A leucine in the N-terminal loop of Naegleria profilin stands out in this binding site, with several helices of a 70-residue minibinder converging on it. Tryptophans and a C-terminal tyrosine supply aromatic surface nearby. All structures and binding effects here are computed, not measured, and may be mistaken.

Target: MATLPWTQWVQGALLAPSAASGVEAVLLIGKDGAMWGLAGNWNVSPTEAQSLAALLKGWTEQSAPISPTFAGSKFMGIRCDGTEFVCNGPNKTAAVGVVCPKTVVVAMGKLEQARTISAAIGKAVSAVNEYL

Starting binder: SKFSEEKKEKAQKTLAAYFGEGLSETFVKKMRKAIDELADMSDEEVEELEKTLDDPEKSEVKMIRDVLNQ

Computed backbone of the complex, before any changes:
């Protein structure tokens, strides 16, 4: 049937323009833990996606920062505000996540680029927010 | 079909903008096929299709139909 996989969206909207943003890998999941898309040779497992969804269940700006596991590596939460979270990974990496109405977008890159990664997510999501 | 070729071409440009850079020829052809298939459906047929779908496919169908109706 007419399927435009959301992996193609994360690839084209977030990963491909990475020279300006620093995005090295991207994950898109549903809040139910289903994987919608994955790009950047990032071996995030379905179990890790479901664990992230569980960590975010009932999550608000009053919640503690979360520490999810991605591709076998634990990322340690450093801040969140109920819509965005930032975690430190190994080798000075960061994962920046944005919570949408029914999904979560996570982009990984260098910690020093976390703010530009966050901005890149915001820009890409704003065009399709009604569907995320 | 209530959608002219001009509307379908405009829809394709809008979707391509959403999907960003580096779109392969294969994906662009798949995108146009999805537009054409949904454009041939009535509003009632699209609503029926949406009821049978779960996300992420449901979100995809809603997005394509909205872009056709722009």

Each variant makes substitutions in the binder and is compared with the baseline, the best design so far.

## Variant 1

What happens with F19Y+P56F, in helices 1 and 4?

Prediction: Computed binding goes down. Tyr19 keeps the old phenylalanine's contacts with target Gln8, Trp9 and Ala13 but leaves Leu4. Phe56 still meets target Trp36, reaches Pro5, and trades packing on Trp6 for a backbone hydrogen bond. Binder Asp55 loses its salt bridge to target Lys102 and approaches the like-charged Asp32. Neither substitution can be blamed alone.

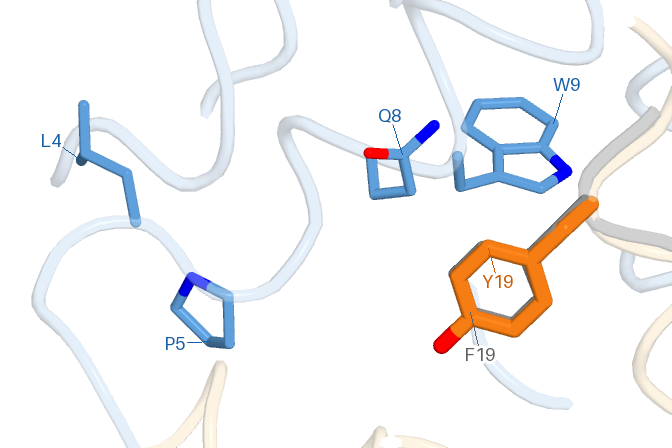
F19Y beside target Leu4, Pro5, Gln8 and Trp9, with the old side chain gray, the new one orange and target residues blue. Throughout, dashed lines are the polar contacts of just the one model drawn; the text follows the consensus of the predictions, so the two can differ.

## Variant 2

How does F19Y+L49Y fare?

Prediction: The pair is predicted to strengthen binding. Tyr19 retains the phenylalanine's contacts, including target Leu4. In helix 3, Leu49 has no steady partner, whereas the longer Tyr49 reaches target Met1. Binder Leu23 and Met63 also gain packing on target Gln8 and Val128, respectively. Broader coverage may explain the gain, though the credit cannot be divided. Both substitutions enter the baseline.

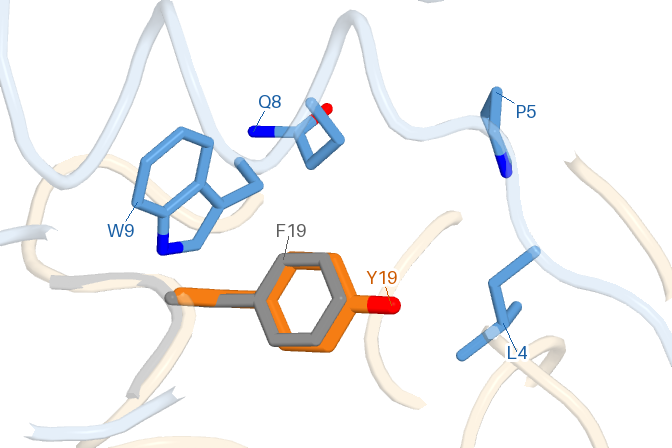
F19Y with target Leu4, Pro5, Gln8 and Trp9.

## Variant 3

What follows from M31L+I64E, in helices 2 and 4?

Prediction: Computed binding drops sharply, and the binder cannot be placed reliably. In the baseline, Met31 rests against target Leu4 and Ile64 grazes it. A charged glutamate may be costly in this nonpolar setting, but the branched leucine could also fit poorly.

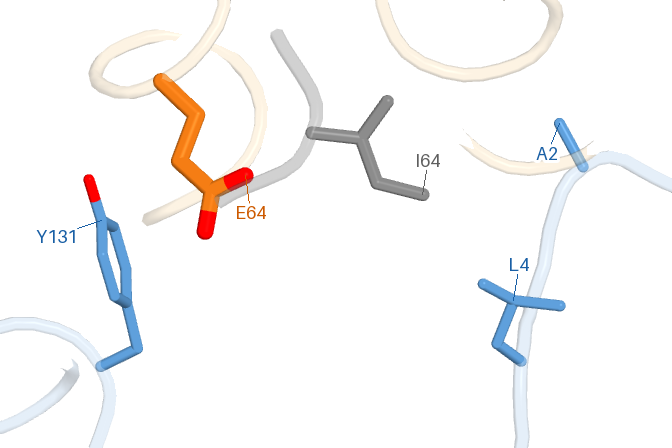
I64E, overlaid on the baseline pose, near target Ala2, Leu4 and Tyr131.

## Variant 4

What does G20D+E60L do?

Prediction: It is predicted to weaken binding greatly. In helix 4, Glu60 packs against target Thr3 and Leu4 and hydrogen-bonds to the Leu4 backbone. Leu60 touches Leu4, Pro5 and Trp6, but its side chain cannot form that bond. Asp20, like the loop glycine it replaces, only brushes the target, while its neighbours Tyr19 and Glu21 lose their backbone bonds to target Ala13 and Gly12. Either substitution could be responsible.

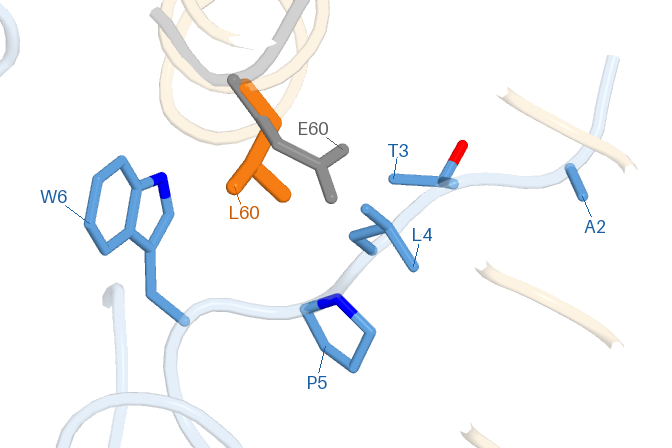
E60L beside the target stretch from Ala2 to Trp6.

## Variant 5

How does binding respond to E60H?

Prediction: Computed binding goes far down. His60 preserves the hydrogen bond to target Leu4 and exchanges contact with Thr3 for Trp6, so that bond alone is not enough. Elsewhere, binder Glu21 loses its backbone bond to target Gly12, suggesting that the ring alters how the binder sits.

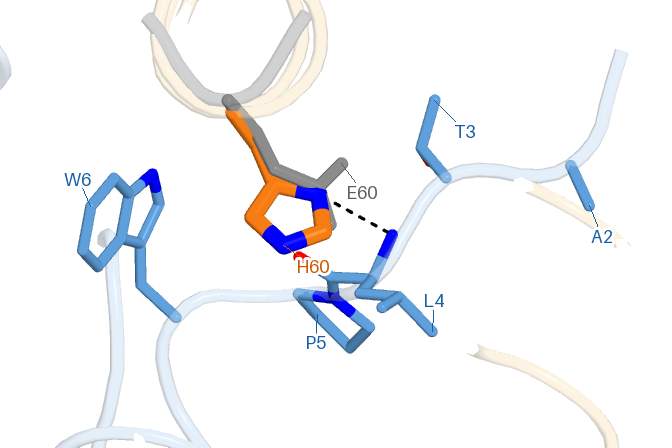
E60H with target Thr3, Leu4, Pro5 and Trp6.

## Variant 6

And what about E60F?

Prediction: Phenylalanine is predicted to weaken binding, though less than histidine. Phe60 touches target Pro5 and gives up the glutamate's contacts with Thr3 and Leu4. Binder Tyr19 also leaves Leu4, and the bond from binder Glu21 to target Gly12 disappears again. New hydrogen bonds, from binder Tyr19 to target Pro5 and binder Ser59 to target Lys102, may soften the loss.

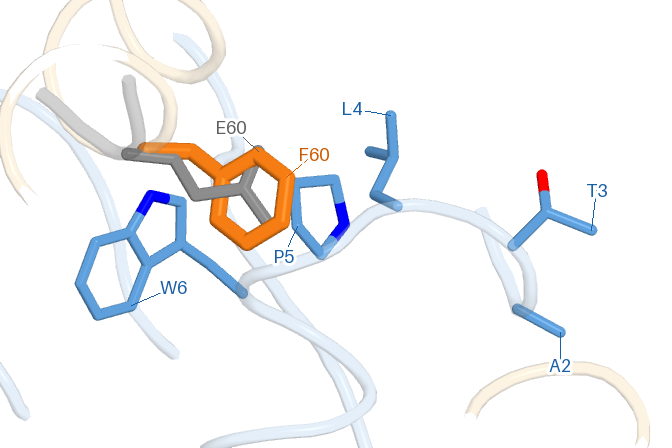
E60F near target Thr3, Leu4, Pro5 and Trp6.

## Variant 7

What is the effect of V61N, one position along helix 4?

Prediction: Computed binding falls steeply, with no dependable pose. Val61 makes only a glancing contact with target Thr3, which does not explain so large an effect. Asparagine is polar and a poor helix former, so it may unsettle the binder itself.

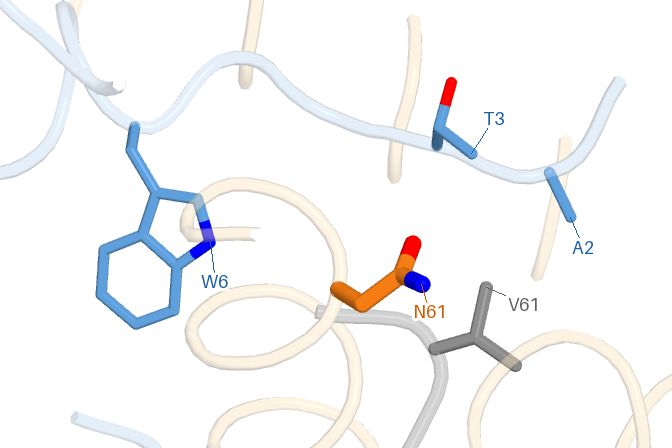
V61N, superimposed on the baseline pose, near target Ala2, Thr3 and Trp6.

## Variant 8

Where does Y18F+E21G leave binding?

Prediction: Computed binding goes down. Phe18, in helix 1, keeps the tyrosine's packing on target Ala127 and Val128 and its backbone bond to Trp9. Gly21, in the following loop, loses the glutamate's backbone bond to target Gly12. The visible loss is at position 21, but a cost from removing the tyrosine hydroxyl cannot be excluded.

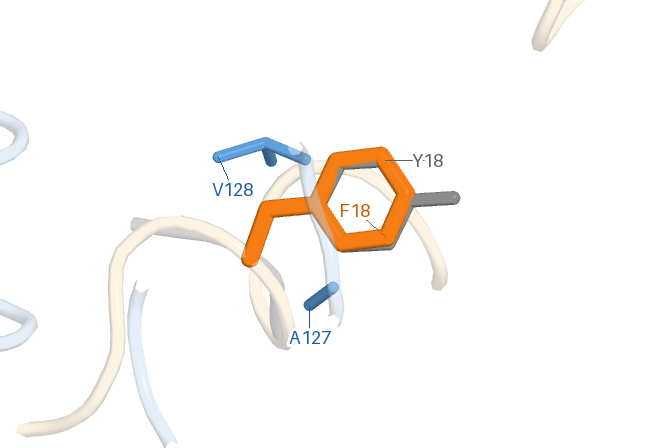
Y18F beside target Ala127 and Val128.

## Variant 9

How does helix 2 take F27H+A34I?

Prediction: A large decline in binding is predicted. Phe27 covers target Leu4 and Gln8, whereas the more polar His27 keeps only Gln8. Ile34 loses the small alanine's contact with target Ala2. Binder Tyr19 and Met31 also leave target Leu4. Helix 4 gains contacts with target Pro5 and Trp6, but these apparently cannot replace the nonpolar cluster around the leucine.

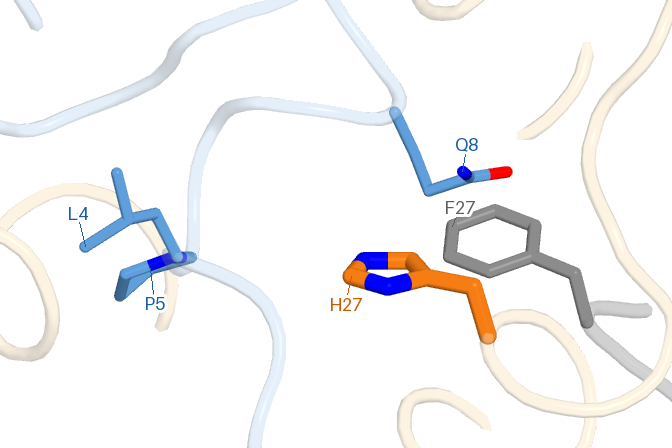
F27H with target Leu4, Pro5 and Gln8.

## Variant 10

What comes of Y19R+E57F?

Prediction: Computed binding goes down heavily, and the pose shifts. Arg19 still touches target Trp9 but loses the tyrosine's contacts with Leu4, Gln8 and Ala13. In helix 4, Phe57 meets target Pro5 instead of Thr3. Binder Phe27 and Met31 come off target Leu4, and binder Tyr18 loses its bond to target Trp9. A flexible, charged chain may be a poor stand-in for the ring, although Phe57 could contribute.

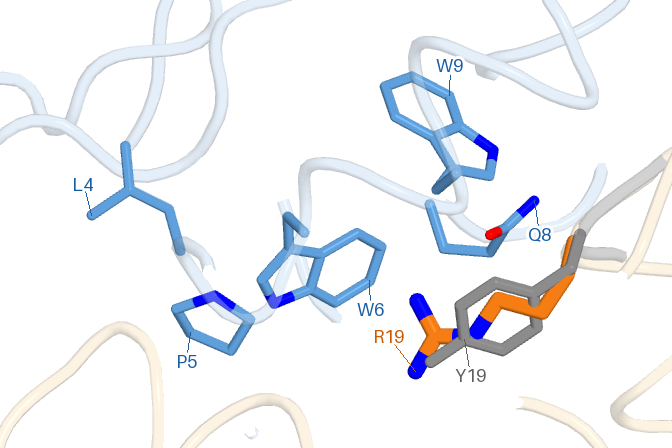
Y19R among target Leu4, Pro5, Trp6, Gln8 and Trp9.

## Variant 11

What happens when helix 4 carries P56I+S59W?

Prediction: The pair is predicted to weaken binding severely, leaving the pose uncertain. In the baseline, Pro56 and Ser59 both lie against target Trp36, and they hydrogen-bond to target Trp6 and Tyr131, respectively. Larger side chains may crowd this aromatic surface, and losing the proline could disturb the start of the helix.

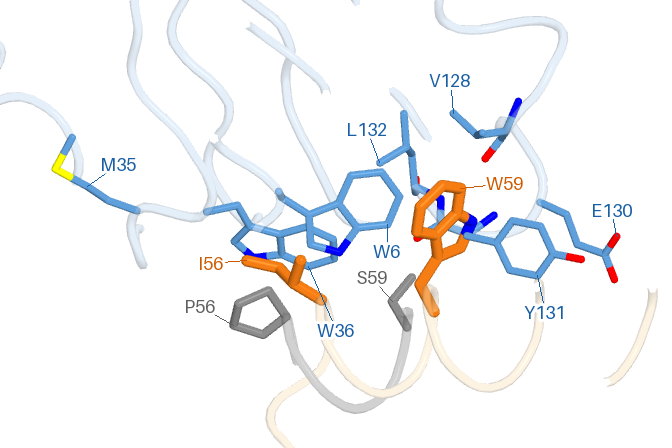
P56I+S59W, laid over the baseline pose, near target Trp6, Trp36, Val128 and Tyr131.

## Variant 12

What does Y18V do on its own?

Prediction: Computed binding goes down. Tyr18 lies against target Ala127 and Val128, with its backbone hydrogen-bonded to Trp9. Val18 loses that bond and only skims Trp9, Ala13 and Val128. Valine is nonpolar but probably too short to cover the surface the ring reaches.

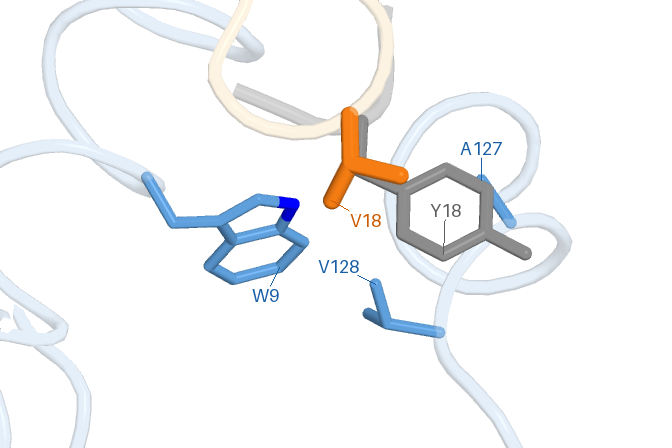
Y18V with target Trp9, Ala127 and Val128.

## Variant 13

How does E21G behave alone?

Prediction: This substitution is predicted to weaken binding. Here Gly21 keeps the backbone bond to target Gly12, so breaking that bond cannot be the general explanation. Instead, binder Tyr19, Phe27 and Met31 all lose contact with target Leu4. Glycine may loosen the loop that positions helices 1 and 2.

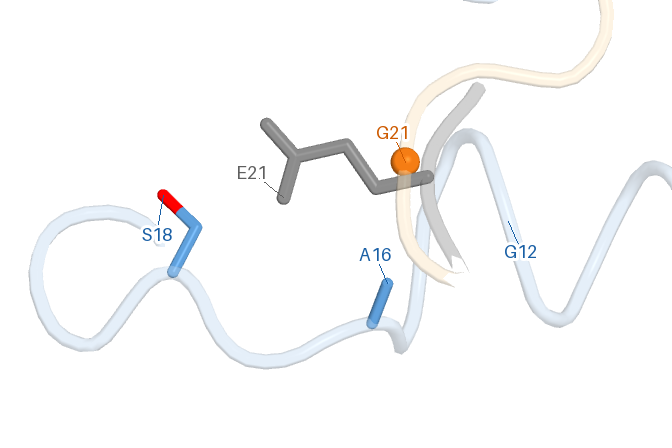
E21G near target Gly12, Ala16 and Ser18.

## Variant 14

What is the result of E60S?

Prediction: Computed binding goes up. Ser60 gives up target Thr3 but keeps both the packing and the backbone hydrogen bond at Leu4. Binder Tyr19 and Tyr49 gain hydrogen bonds to the target backbone at Pro5 and Ala2, respectively, and binder Ser59 packs against target Trp6. A small polar side chain seems to let the target's loop settle in a way that glutamate and the rings do not. E60S joins the baseline.

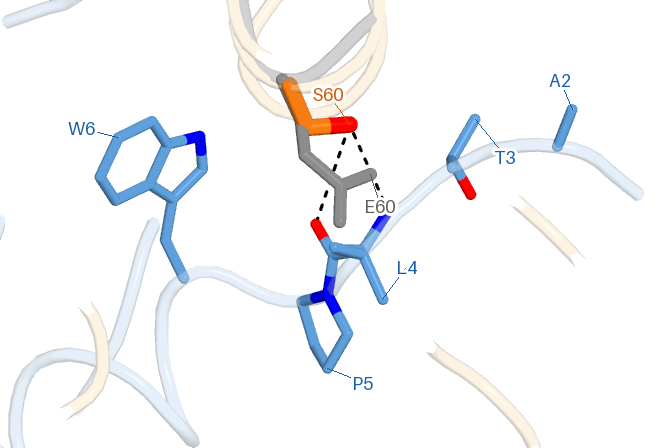
E60S beside the target stretch from Ala2 to Trp6.

## Variant 15

How does Y19Q+K62R compare?

Prediction: It is predicted to weaken binding. Gln19 keeps target Gln8 and Ala13 and bonds to the Trp9 backbone, but loses the tyrosine's packing on Leu4 and Trp9 and its bond to Pro5. Binder Tyr18 and Glu21 lose their respective contacts with target Trp9 and Pro17. In helix 4, Arg62 rests on target Tyr131 just as lysine does, making the missing ring the likelier, though unproven, cause.

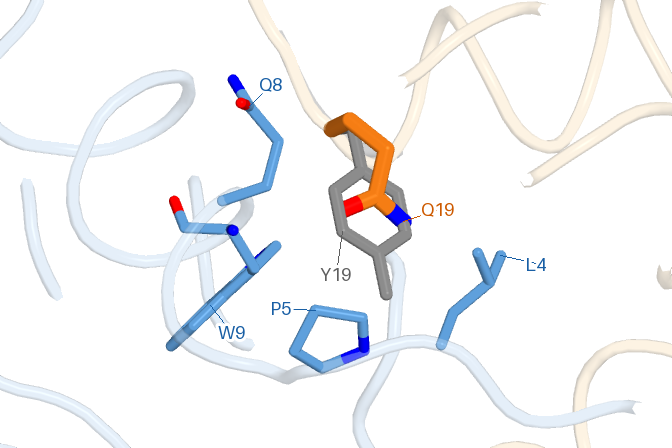
Y19Q with target Leu4, Pro5, Gln8 and Trp9.

## Variant 16

What changes with S59A?

Prediction: Computed binding holds about level, and the baseline stays. Ala59 still fits against target Trp6 and Trp36 but lacks the hydroxyl that bonds to the Tyr131 backbone. Binder Asp55 loses its salt bridge to target Lys102 and binder Tyr19 its bond to target Pro5, while binder Leu53 gains contact with target Thr3. Small size may matter more here than the hydroxyl.

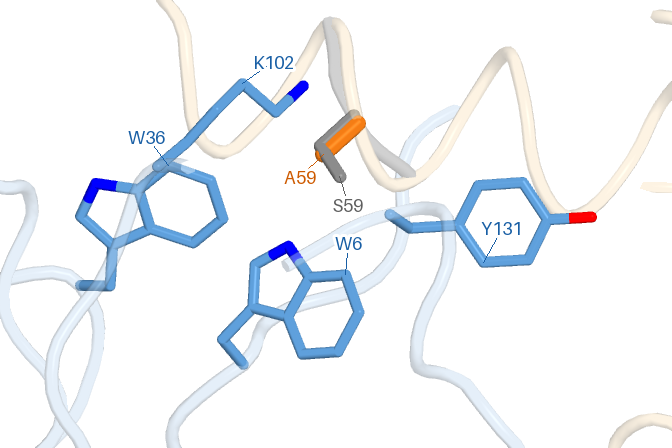
S59A among target Trp6, Trp36, Lys102 and Tyr131.

## Variant 17

What does V28K+D54S bring?

Prediction: Computed binding is essentially unchanged, and neither substitution is kept. Position 28, in helix 2, and position 54, in a loop, have no lasting target contact before or after. Binder Leu53 gains contact with target Thr3, and binder Asp55 again loses its salt bridge to target Lys102, which suggests that the bridge is dispensable.

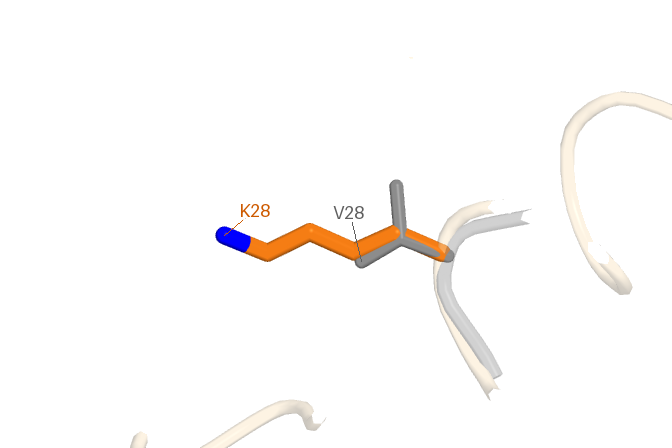
V28K, with no target residue close enough to be shown.

## What this target wants

The best design overall is variant 14, carrying F19Y+L49Y+E60S. It has a confidently modelled interface and is predicted to bind far more strongly than the starting binder.

Final binder: SKFSEEKKEKAQKTLAAYYGEGLSETFVKKMRKAIDELADMSDEEVEEYEKTLDDPEKSSVKMIRDVLNQ

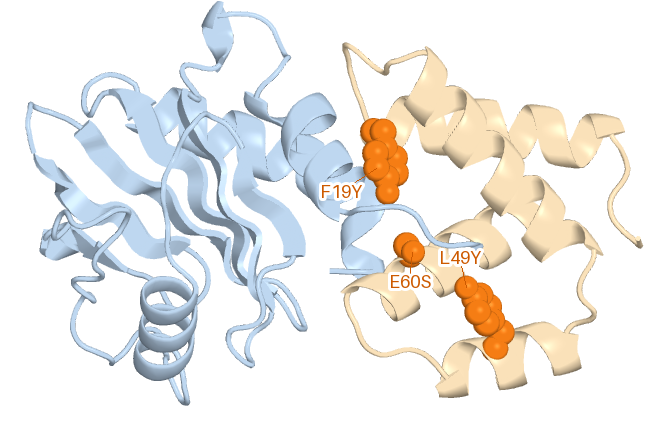
The final complex, with the target pale blue, the binder pale orange and side chains that differ from the start shown as orange spheres.

The predictions favor a largely nonpolar cradle for target Leu4, built from binder Tyr19, Phe27, Met31, Ala34 and Ile64. They favor aromatic rings at binder position 18, against target Ala127 and Val128, and at 19, against target Leu4, Gln8 and Trp9. The exposed backbone of the target's N-terminal loop takes hydrogen bonds from binder Tyr19, Glu37, Tyr49 and Ser60, with serine the best residue tried at 60.

Along helix 4, the modelled interface has compact residues at 56 and 59 against target Trp6 and Trp36, with serine or alanine serving at 59. The longer binder Lys62, Met63 and Asp66 cover target Tyr131.

The predictions disfavor rings at binder position 60, glycine at 21, valine at 18 and asparagine at 61. Paired substitutions also suggest, less certainly, avoiding added bulk at 34, 56 and 59, leucine at 60, and charged or strongly polar replacements at 19, 27 and 64.